Antibody variants against the BRCT domain of Deinococcus deserti DNA ligase 2

The starting design was an antibody Fv that sat across helices and loops of the BRCT domain of Deinococcus deserti DNA ligase 2. All structures and outcomes here were computed, and none was measured in a laboratory.

Target: VRGEQLAGLNFVITGSLSQPRDELKALLEAAGARVTGSVTRKTSYLIAGQDAGSKLDRARELAVPVLDEAALGTLLHQRGVQLPGVQAS

Starting design: VH: EVQLVESGGGLVQPGGSLKLSCAASGFTFSDYSMNWVRQAPGKGLEWVARIEKPEDDYDTYYADSVKDRFTISRDDSKNTAYLQMNNLKTEDTAVYYCARLTLTAGNKKSYWGQGTLVTVSS VL: QTVVTQEPSLTVSPGGTVTLTCGSSTGAITPLNSVNWVQQKPGQAPRGLIGSFFLLVSGTPARFSGSLLGGKAALTLSGVQPEDEAEYYCLLYHGNLYVFGGGTKLTVL

Predicted starting complex, target first:
């Protein structure tokens, strides 16, 4: 079910992550986000994996917040995007 | 409905070359990365190679076992992925599947082809 | 070199519950890792069961579920049916590469 947990947020993804970019993009869009290819002043967050390139420099230049994967996980939790598969011991 | 159809398999001697094709239909081919996966007789699945979509500059990745011998490519105007296999070895004998491993939320049942057999034997 | 480890074989009675696990040599699997589960019956092409973020692929019976268990990916079958007898592979994405586990042969007796 398409949600609105991330409505109004614009993400750019760069670098090497723990999931293929298509899968992460699909998750974010299903929660109401927009995912684009270039960092602009309208970009809410840059998601940066390992070996992030010039998009990281562009984000710093435009004062766009940068998330690593841990911070992305925190953001998703705070916005109520559930990531199934975690069991309590 | 998604269909992936592999072709180009056959018998080849060690050191030889072969090119596999994977014809795709039922989805927007240029929106997805494409993969080759192989299965040697009586063995498990082994991922071989991936090619990214045009938006990601057609980046390619290979398993160590085939790196520098195999080349994955795609022609989005023909909805087709390819695997060029050079310097083939007997351990490359396998059924080769093409696959779309990126699963969307939704209702598609099959993201795998039926496979094409490659036999590398003297 | 990433090694993905699965139980070589498991046996379950019809109607029973079984959990297959998938561990990675690179460390604990987290909710942000991409883990897929694939079923293969004899003489057939593989079939996706569970996709990224543990979502069921269309056509996957509701008795299948994906989860994390103690730093491993887990596939649980609740109310196993005879037709579930198959080989099950986990597929992990790491470092821009995919790696299959060795597969678990599930026998339903």
């Amino acid at each position: 079910v398409r949600g609105e947990q991330l409505a109004g947020l614009n993400f750019v993804i760069t670098g090497s992550l723990s999931q293929p970019r298509d899968e992460l993009k699909a998750l974010l869009e299903a929660a109401g986000a927009r995912v684009t290819g270039s960092v602009t002043r309208k970009t809410s967050y840059l998601i940066a994996g390992q070996d992030a390139g010039s998009k990281l420099d562009r984000a710093r230049e435009l004062a766009v917040p940068v998330l690593d994967e841990a911070a992305l996980g925190t953001l998703l939790h705070q916005r109520g995007v559930q990531l199934p598969g975690v069991q309590a011991s | 409905e998604v269909q992936l159809v592999e072709s180009g398999g056959g018998l080849v001697q060690p050191g030889g070359s072969l090119k596999l094709s994977c014809a795709a239909s039922g989805f927007t081919f240029s929106d997805y990365s494409m993969n080759w996966v192989r299965q040697a007789p009586g063995k498990g699945l082994e991922w071989v190679a991936r090619i990214e979509k045009p938006e990601d500059d057609y980046d390619t990745y290979y398993a160590d076992s085939v790196k520098d011998r195999f080349t994955i490519s795609r022609d989005d105007s023909k909805n087709t992925a390819y695997l060029q296999m050079n310097n083939l070895k007997t351990e490359d004998t396998a059924v080769y599947y093409c696959a779309r491993l990126t699963l969307t939320a939704g209702n598609k049942k099959s993201y795998w082809g039926q496979g094409t057999l490659v036999t590398v034997s003297s | 070199q990433t090694v993905v480890t699965q139980e070589p074989s498991l046996t379950v009675s019809p109607g029973g519950t079984v959990t297959l696990t998938c561990g990675s040599s690179t460390g604990a699997i987290t909710p942000l890792n991409s883990v897929n589960w694939v079923q293969q019956k004899p003489g057939q092409a593989p079939r996706g069961l569970i996709g990224s973020f543990f979502l069921l692929v269309s056509g996957t019976p509701a008795r299948f579920s994906g989860s994390l268990l103690g730093g491993k990916a887990a596939l649980t079958l609740s109310g196993v049916q005879p037709e579930d007898e198959a080989e099950y592979y986990c597929l992990l994405y790491h470092g821009n590469l995919y790696v299959f586990g060795g597969g678990t042969k599930l026998t339903v007796l």

Binder residues carry H: for the heavy chain or L: for the light chain, target residues have no prefix, and numbering is sequential along each chain.

In the heavy chain, H:Lys53 and H:Asp56 formed salt bridges with Asp22 and Arg21, respectively, and H:Thr102 rested on Asp22. In the light chain, L:Tyr93 lay over Ser18, Gln19 and Pro20, L:Ser34 hydrogen-bonded to Ser18 and Glu23, and L:Asn96 to Ser16. L:Pro31, L:Leu32, L:Phe53 and L:Phe54 gathered around the loop from Leu83 to Val86.

The first step was L:Y93H, in CDR-L3. With it in place, predicted binding fell sharply. The tyrosine had covered Ser18, Gln19 and Pro20, whereas the histidine variant could not be placed reliably on the target. A smaller, more polar ring may have been a poor cover for this loop. The starting design remained the current lead.

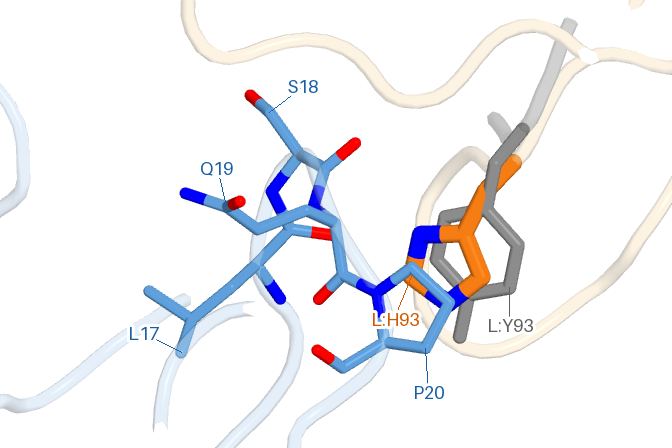
L:Y93H is shown near Ser18, Gln19 and Pro20, with the old side chain gray, the new one orange and target residues blue. Each close-up shows one of several predicted models, with close polar atoms joined by dashes; the text counts only contacts that most of the models share.

The next substitution was H:T102I, in CDR-H3, and it reinforced the modelled interaction. Threonine had leaned on Asp22, while isoleucine lay against Pro20 and Glu23. Nearby, L:Tyr93 lost touch with Ser18. A wholly nonpolar side chain probably suited the proline ring and the aliphatic part of the glutamate. This variant became the current lead.

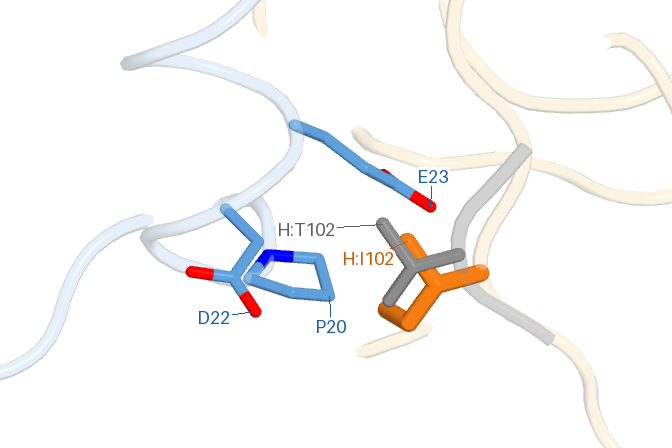
H:T102I is shown with Pro20, Asp22 and Glu23.

As for L:T30R, in CDR-L1, the variant was predicted to bind more tightly. Threonine had made no lasting contact, but the longer arginine hydrogen-bonded to Ser18. L:Tyr93 also regained Ser18, although L:Pro31 lost Leu83 and L:Phe53 lost Pro84. A firmer hold around Ser18 plausibly outweighed those losses, and the substitution was carried forward.

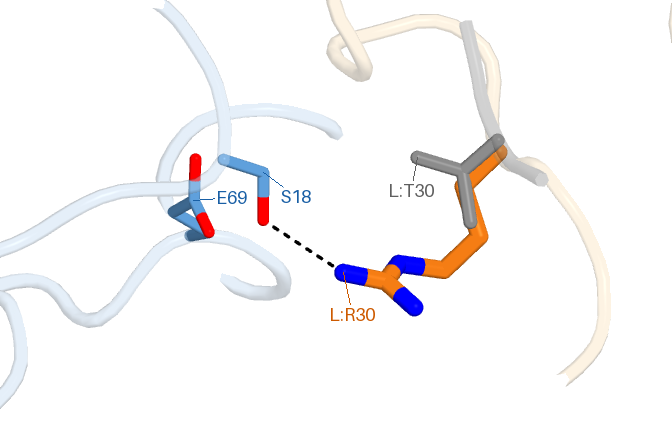
L:T30R is shown with Ser18 and Glu69.

With L:L32I, also in CDR-L1, computed binding weakened greatly. In the current lead, the leucine nestled among Leu72, Leu76 and Leu83. Isoleucine kept the backbone hydrogen bond to Gln19 but lost this hydrophobic packing. The two residues are isomers, so shape was the likely cause: isoleucine branches closer to the backbone and carries less bulk at its tip. Leucine was retained.

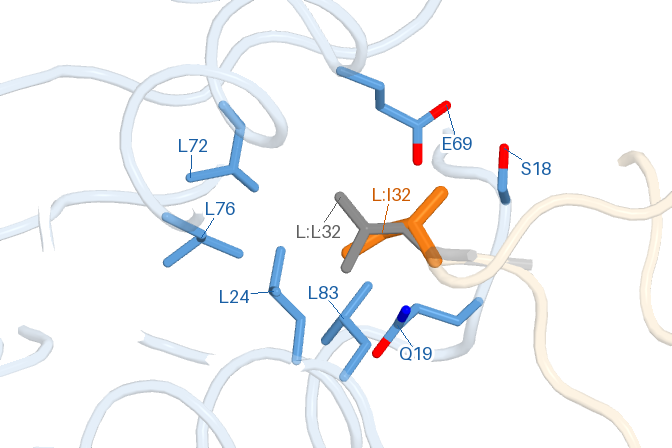
L:L32I is shown with Gln19, Leu72, Leu76 and Leu83.

L:R30Q seemed to leave predicted affinity intact. Glutamine gave up the arginine's hydrogen bond to Ser18 and found no stable partner, but L:Asn33 now bonded to that serine. One CDR-L1 residue may thus have stood in for another. The current lead kept its arginine.

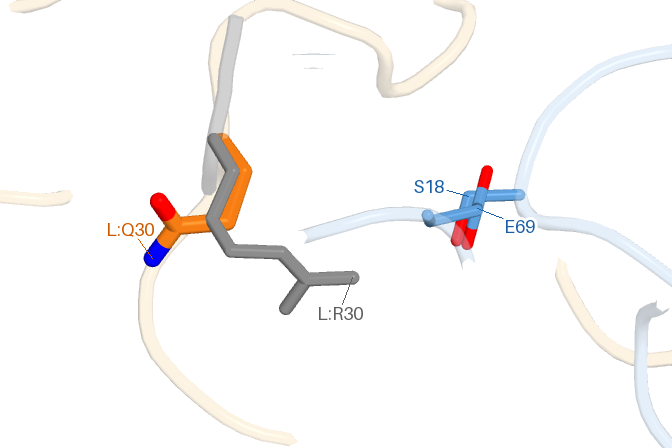
L:R30Q is shown with Ser18 and Glu69.

For H:T104E, in CDR-H3, the prediction came out worse. Threonine had rested against Ala26, and glutamate made no persistent contact. An alanine methyl group offers nothing to a carboxylate, and extra negative charge may have been unwelcome beside the helix bearing Asp22 and Glu23. The substitution was dropped.

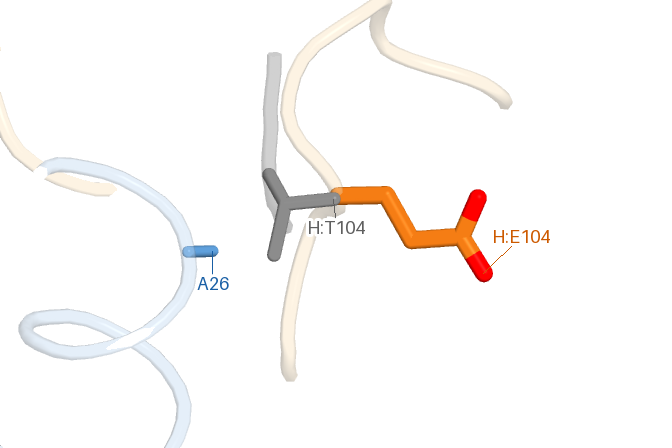
H:T104E is shown with Ala26.

The following step combined H:L103V and H:K109Y in CDR-H3. With both in place, predicted binding rose. H:Leu103 had only grazed Glu23, and valine had no regular contact, nor did lysine or tyrosine at H:109. The contacts therefore did not explain the gain, and neither substitution could be credited alone. Both passed into the current lead.

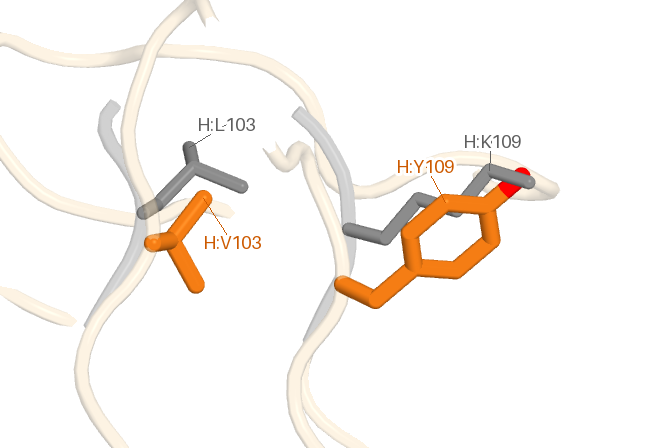
H:L103V and H:K109Y are shown, with no target residue near enough to draw.

After H:D56G in CDR-H2 and L:F53T in CDR-L2, the modelled interaction was about as strong as before. Glycine removed a negative charge close to Asp22, while threonine gave up the phenylalanine's packing against Glu23 and Leu27. L:Ser34 lost its backbone bond to Ser18, and Glu23 exchanged contact with L:Ser52 for contact with H:Thr104. Gains and losses may have cancelled, or all may have been minor. Neither substitution was kept.

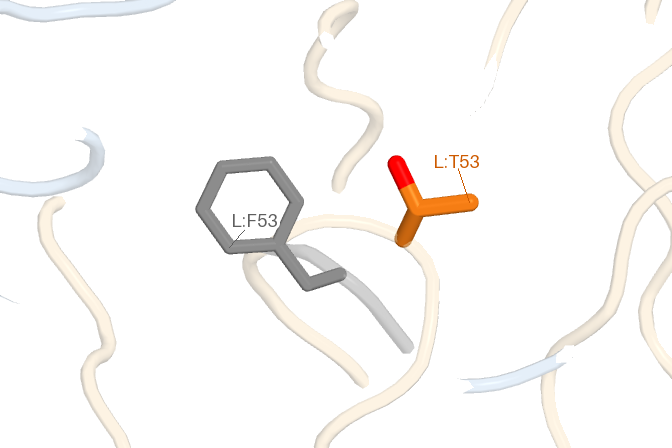
L:F53T is shown with the old binder overlaid on the new pose and no target residue near enough to draw.

In the case of L:N33L, in CDR-L1, the variant was expected to bind more loosely. Asparagine had only brushed Ser18, whereas leucine packed against it. Closer contact need not be favorable, and a nonpolar group may have been a poor neighbor for the serine hydroxyl, to which it could offer no hydrogen bond. Asparagine stayed.

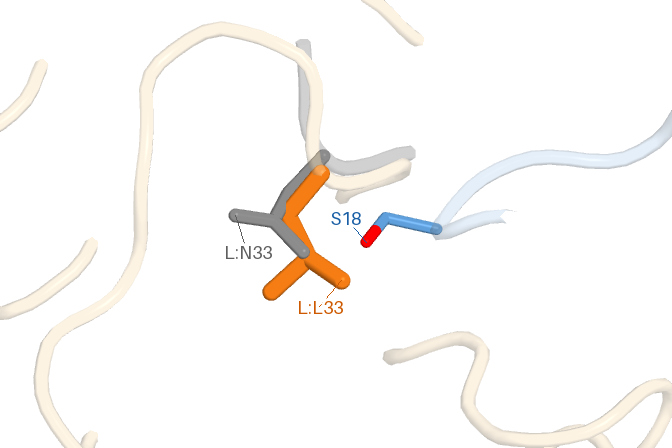
L:N33L is shown with Ser18.

With H:I102Y, predicted binding weakened. Tyrosine hydrogen-bonded to the backbone of Asp22 and lay against Asp22 and Glu23, but it lacked the isoleucine's contact with Pro20. Threonine had also missed that proline, which suggested that nonpolar packing there was worth more than the added hydrogen bond. The current lead kept isoleucine.

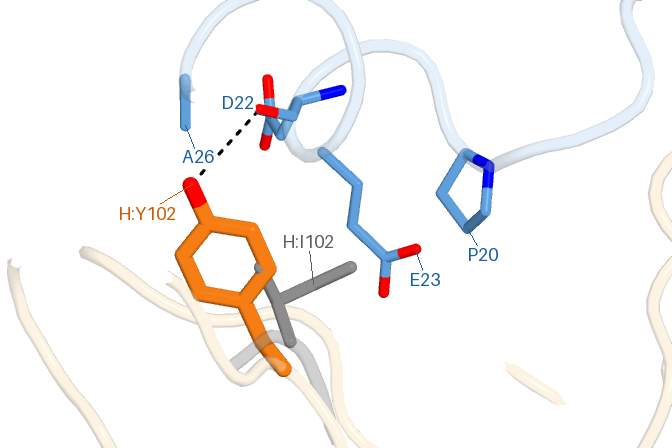
H:I102Y is shown with Pro20, Asp22, Glu23 and Ala26.

H:D56S appeared to leave computed affinity about where it was. In the current lead, the aspartate sat near the like charge of Asp22, without its original salt bridge to Arg21. Serine made no consistent contact. Removing the charge brought no clear benefit, so any repulsion was probably mild. The substitution was not carried forward.

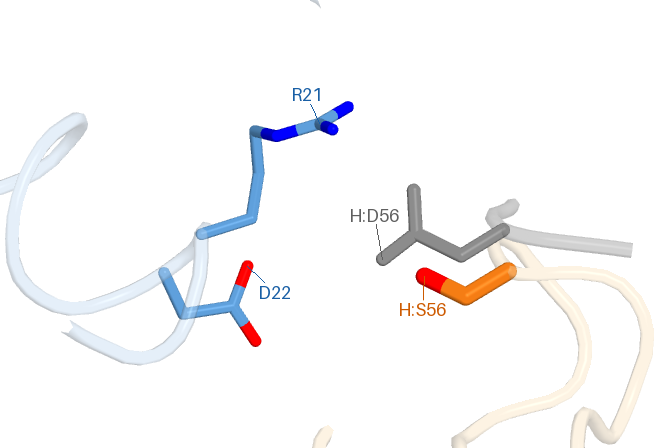
H:D56S is shown with Arg21 and Asp22.

For L:L32W, the prediction was far worse. Tryptophan preserved the backbone bond to Gln19 and still touched Leu76 and Leu83, but it met Gly73 in place of Leu72. L:Phe54 also came away from Pro84. The indole was probably too bulky to settle where leucine had, and the current lead was unchanged.

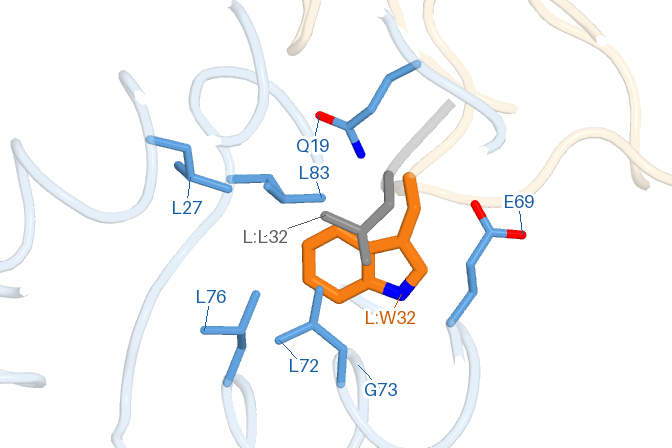
L:L32W is shown with Gln19, Leu72, Gly73, Leu76 and Leu83.

With L:L32F in place, modelled binding fell steeply. Phenylalanine kept the backbone bond and the Leu83 contact, but traded Leu72 and Leu76 for the polar Gln19 and Glu69. L:Phe53 lost Glu23 and Leu27, and L:Phe54 lost Pro84, while H:Ile102 picked up Asp22. A rigid, flat ring apparently fitted the leucine cluster badly and unsettled CDR-L2. Leucine again stayed.

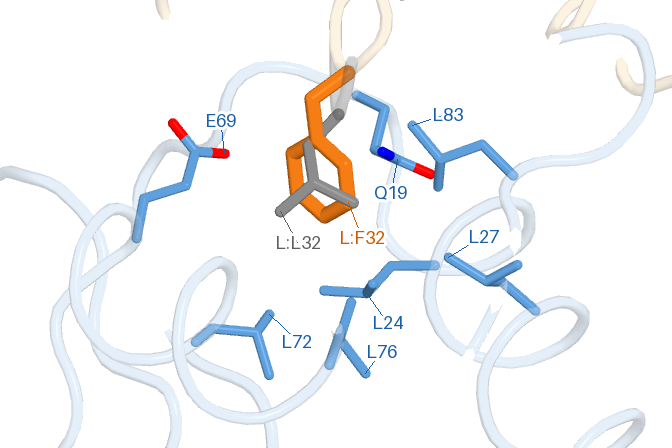
L:L32F is shown with Gln19, Glu69, Leu72, Leu76 and Leu83.

L:Y93A and L:Y98L, made together in CDR-L3, severely undermined the predicted interaction. Both tyrosines had pressed on Pro20, with L:Tyr93 also spanning Ser18 and Gln19. The variant had no trustworthy bound arrangement from which to read new contacts. The result agreed with the earlier sensitivity of L:Tyr93, but left the separate role of L:Tyr98 unknown. Both tyrosines were retained.

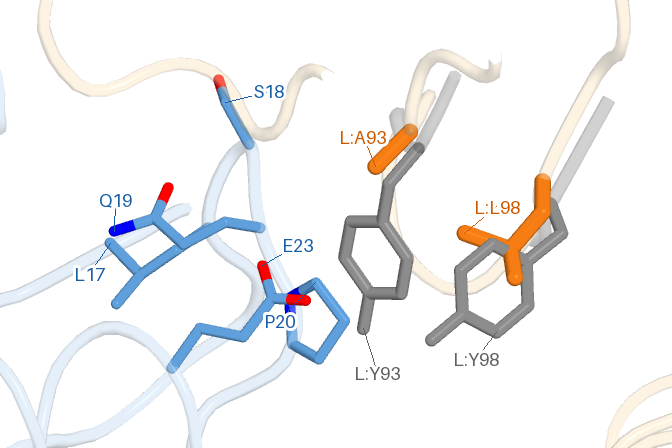
L:Y93A and L:Y98L are shown with Ser18, Gln19, Pro20 and Glu23.

L:S34N, in CDR-L1, seemed to diminish predicted affinity. Asparagine kept the serine's contacts with Ser18, Gln19 and Glu23, and added a hydrogen bond to Gln19 and packing against Pro20. H:Val103 and H:Thr104 engaged Glu23 and L:Asn33 bonded to Ser18, while L:Phe53 lost Glu23. These contacts did not account for the decline, though crowding was one possibility. Serine was kept.

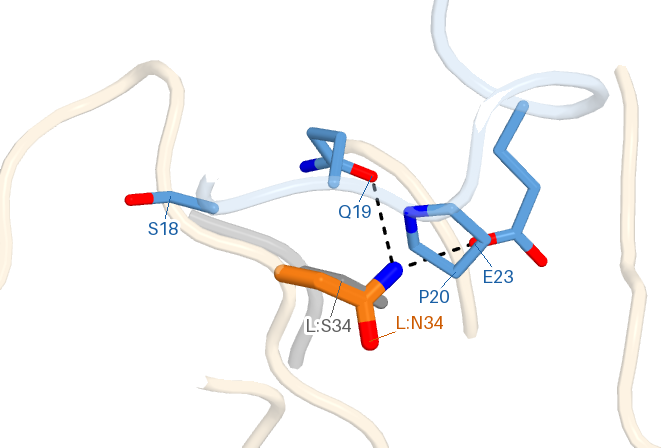
L:S34N is shown with Ser18, Gln19, Pro20 and Glu23.

For H:I102F together with L:L32W, the computed outcome was far worse. Phenylalanine touched Asp22, Glu23 and Ala26 but missed Pro20. Tryptophan held the backbone bond to Gln19 but left the leucine cluster for Glu69 and Ala70. Because L:L32W alone had already been very costly, the phenylalanine's share could not be judged. The pair was set aside.

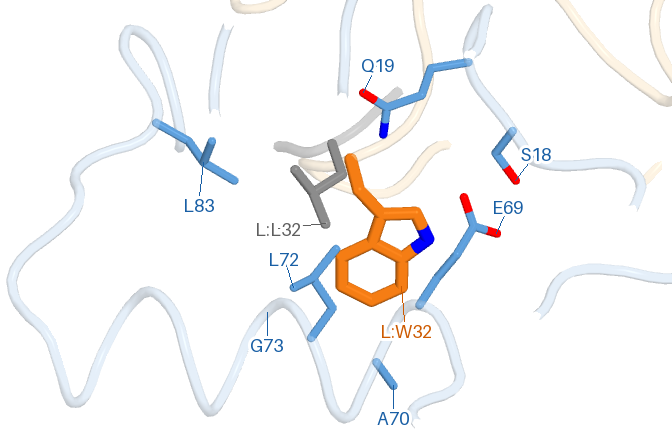
L:L32W is shown with Gln19, Glu69, Ala70, Leu72 and Leu83.

With H:S33P in place in CDR-H1, predicted binding stayed roughly level. Serine had made no sustained contact, and proline only skimmed Asp22. The position seemed peripheral enough to tolerate a more constrained backbone. The current lead remained as it was.

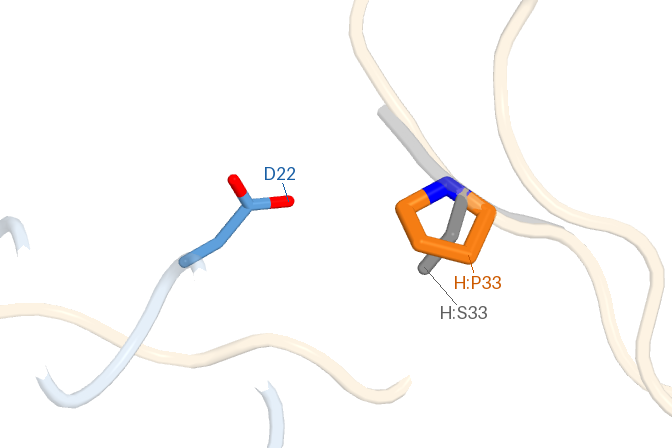
H:S33P is shown with Asp22.

The best design overall carried H:T102I, H:L103V, H:K109Y and L:T30R. Its interface was modelled with confidence, and it was predicted to bind far better than the starting design.

Final design: VH: EVQLVESGGGLVQPGGSLKLSCAASGFTFSDYSMNWVRQAPGKGLEWVARIEKPEDDYDTYYADSVKDRFTISRDDSKNTAYLQMNNLKTEDTAVYYCARLIVTAGNKYSYWGQGTLVTVSS VL: QTVVTQEPSLTVSPGGTVTLTCGSSTGAIRPLNSVNWVQQKPGQAPRGLIGSFFLLVSGTPARFSGSLLGGKAALTLSGVQPEDEAEYYCLLYHGNLYVFGGGTKLTVL

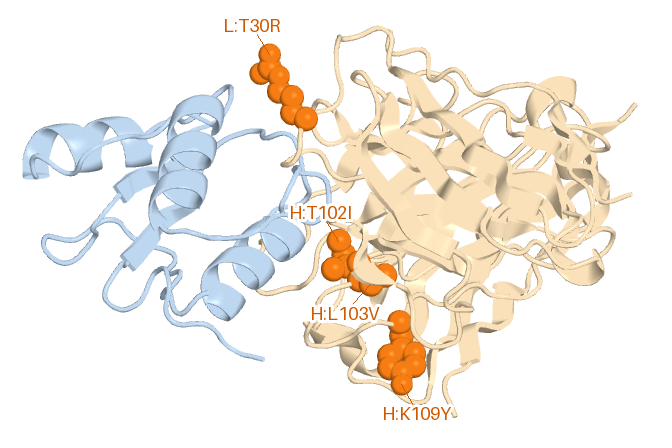
The final complex is shown with the target pale blue, the binder pale orange and side chains that differ from the start as orange spheres.

Against this target, the predictions favored closely fitted side chains at a few positions. L:32 called for leucine against Leu72, Leu76 and Leu83. L:93 called for tyrosine over Ser18 to Pro20, with L:Tyr98 alongside, and H:102 did best with isoleucine reaching Pro20. Small polar residues were preferred at L:34 (serine) and H:104 (threonine). Arginine or glutamine suited L:30, although the arginine's bond to Ser18 did not appear in the final model, and H:Val103 with H:Tyr109 helped as a pair. Salt bridges from H:Lys53 to Asp22 and from H:Glu55 to Lys25 were present in that model but were never varied.

The predictions argued most strongly against isoleucine or large aromatic rings at L:32 and against replacing L:Tyr93. They also disfavored tyrosine at H:102, glutamate at H:104, leucine at L:33 and asparagine at L:34. Matching the shape of the leucine cluster and the Pro20 loop appeared to count for more than added bulk or extra hydrogen bonds.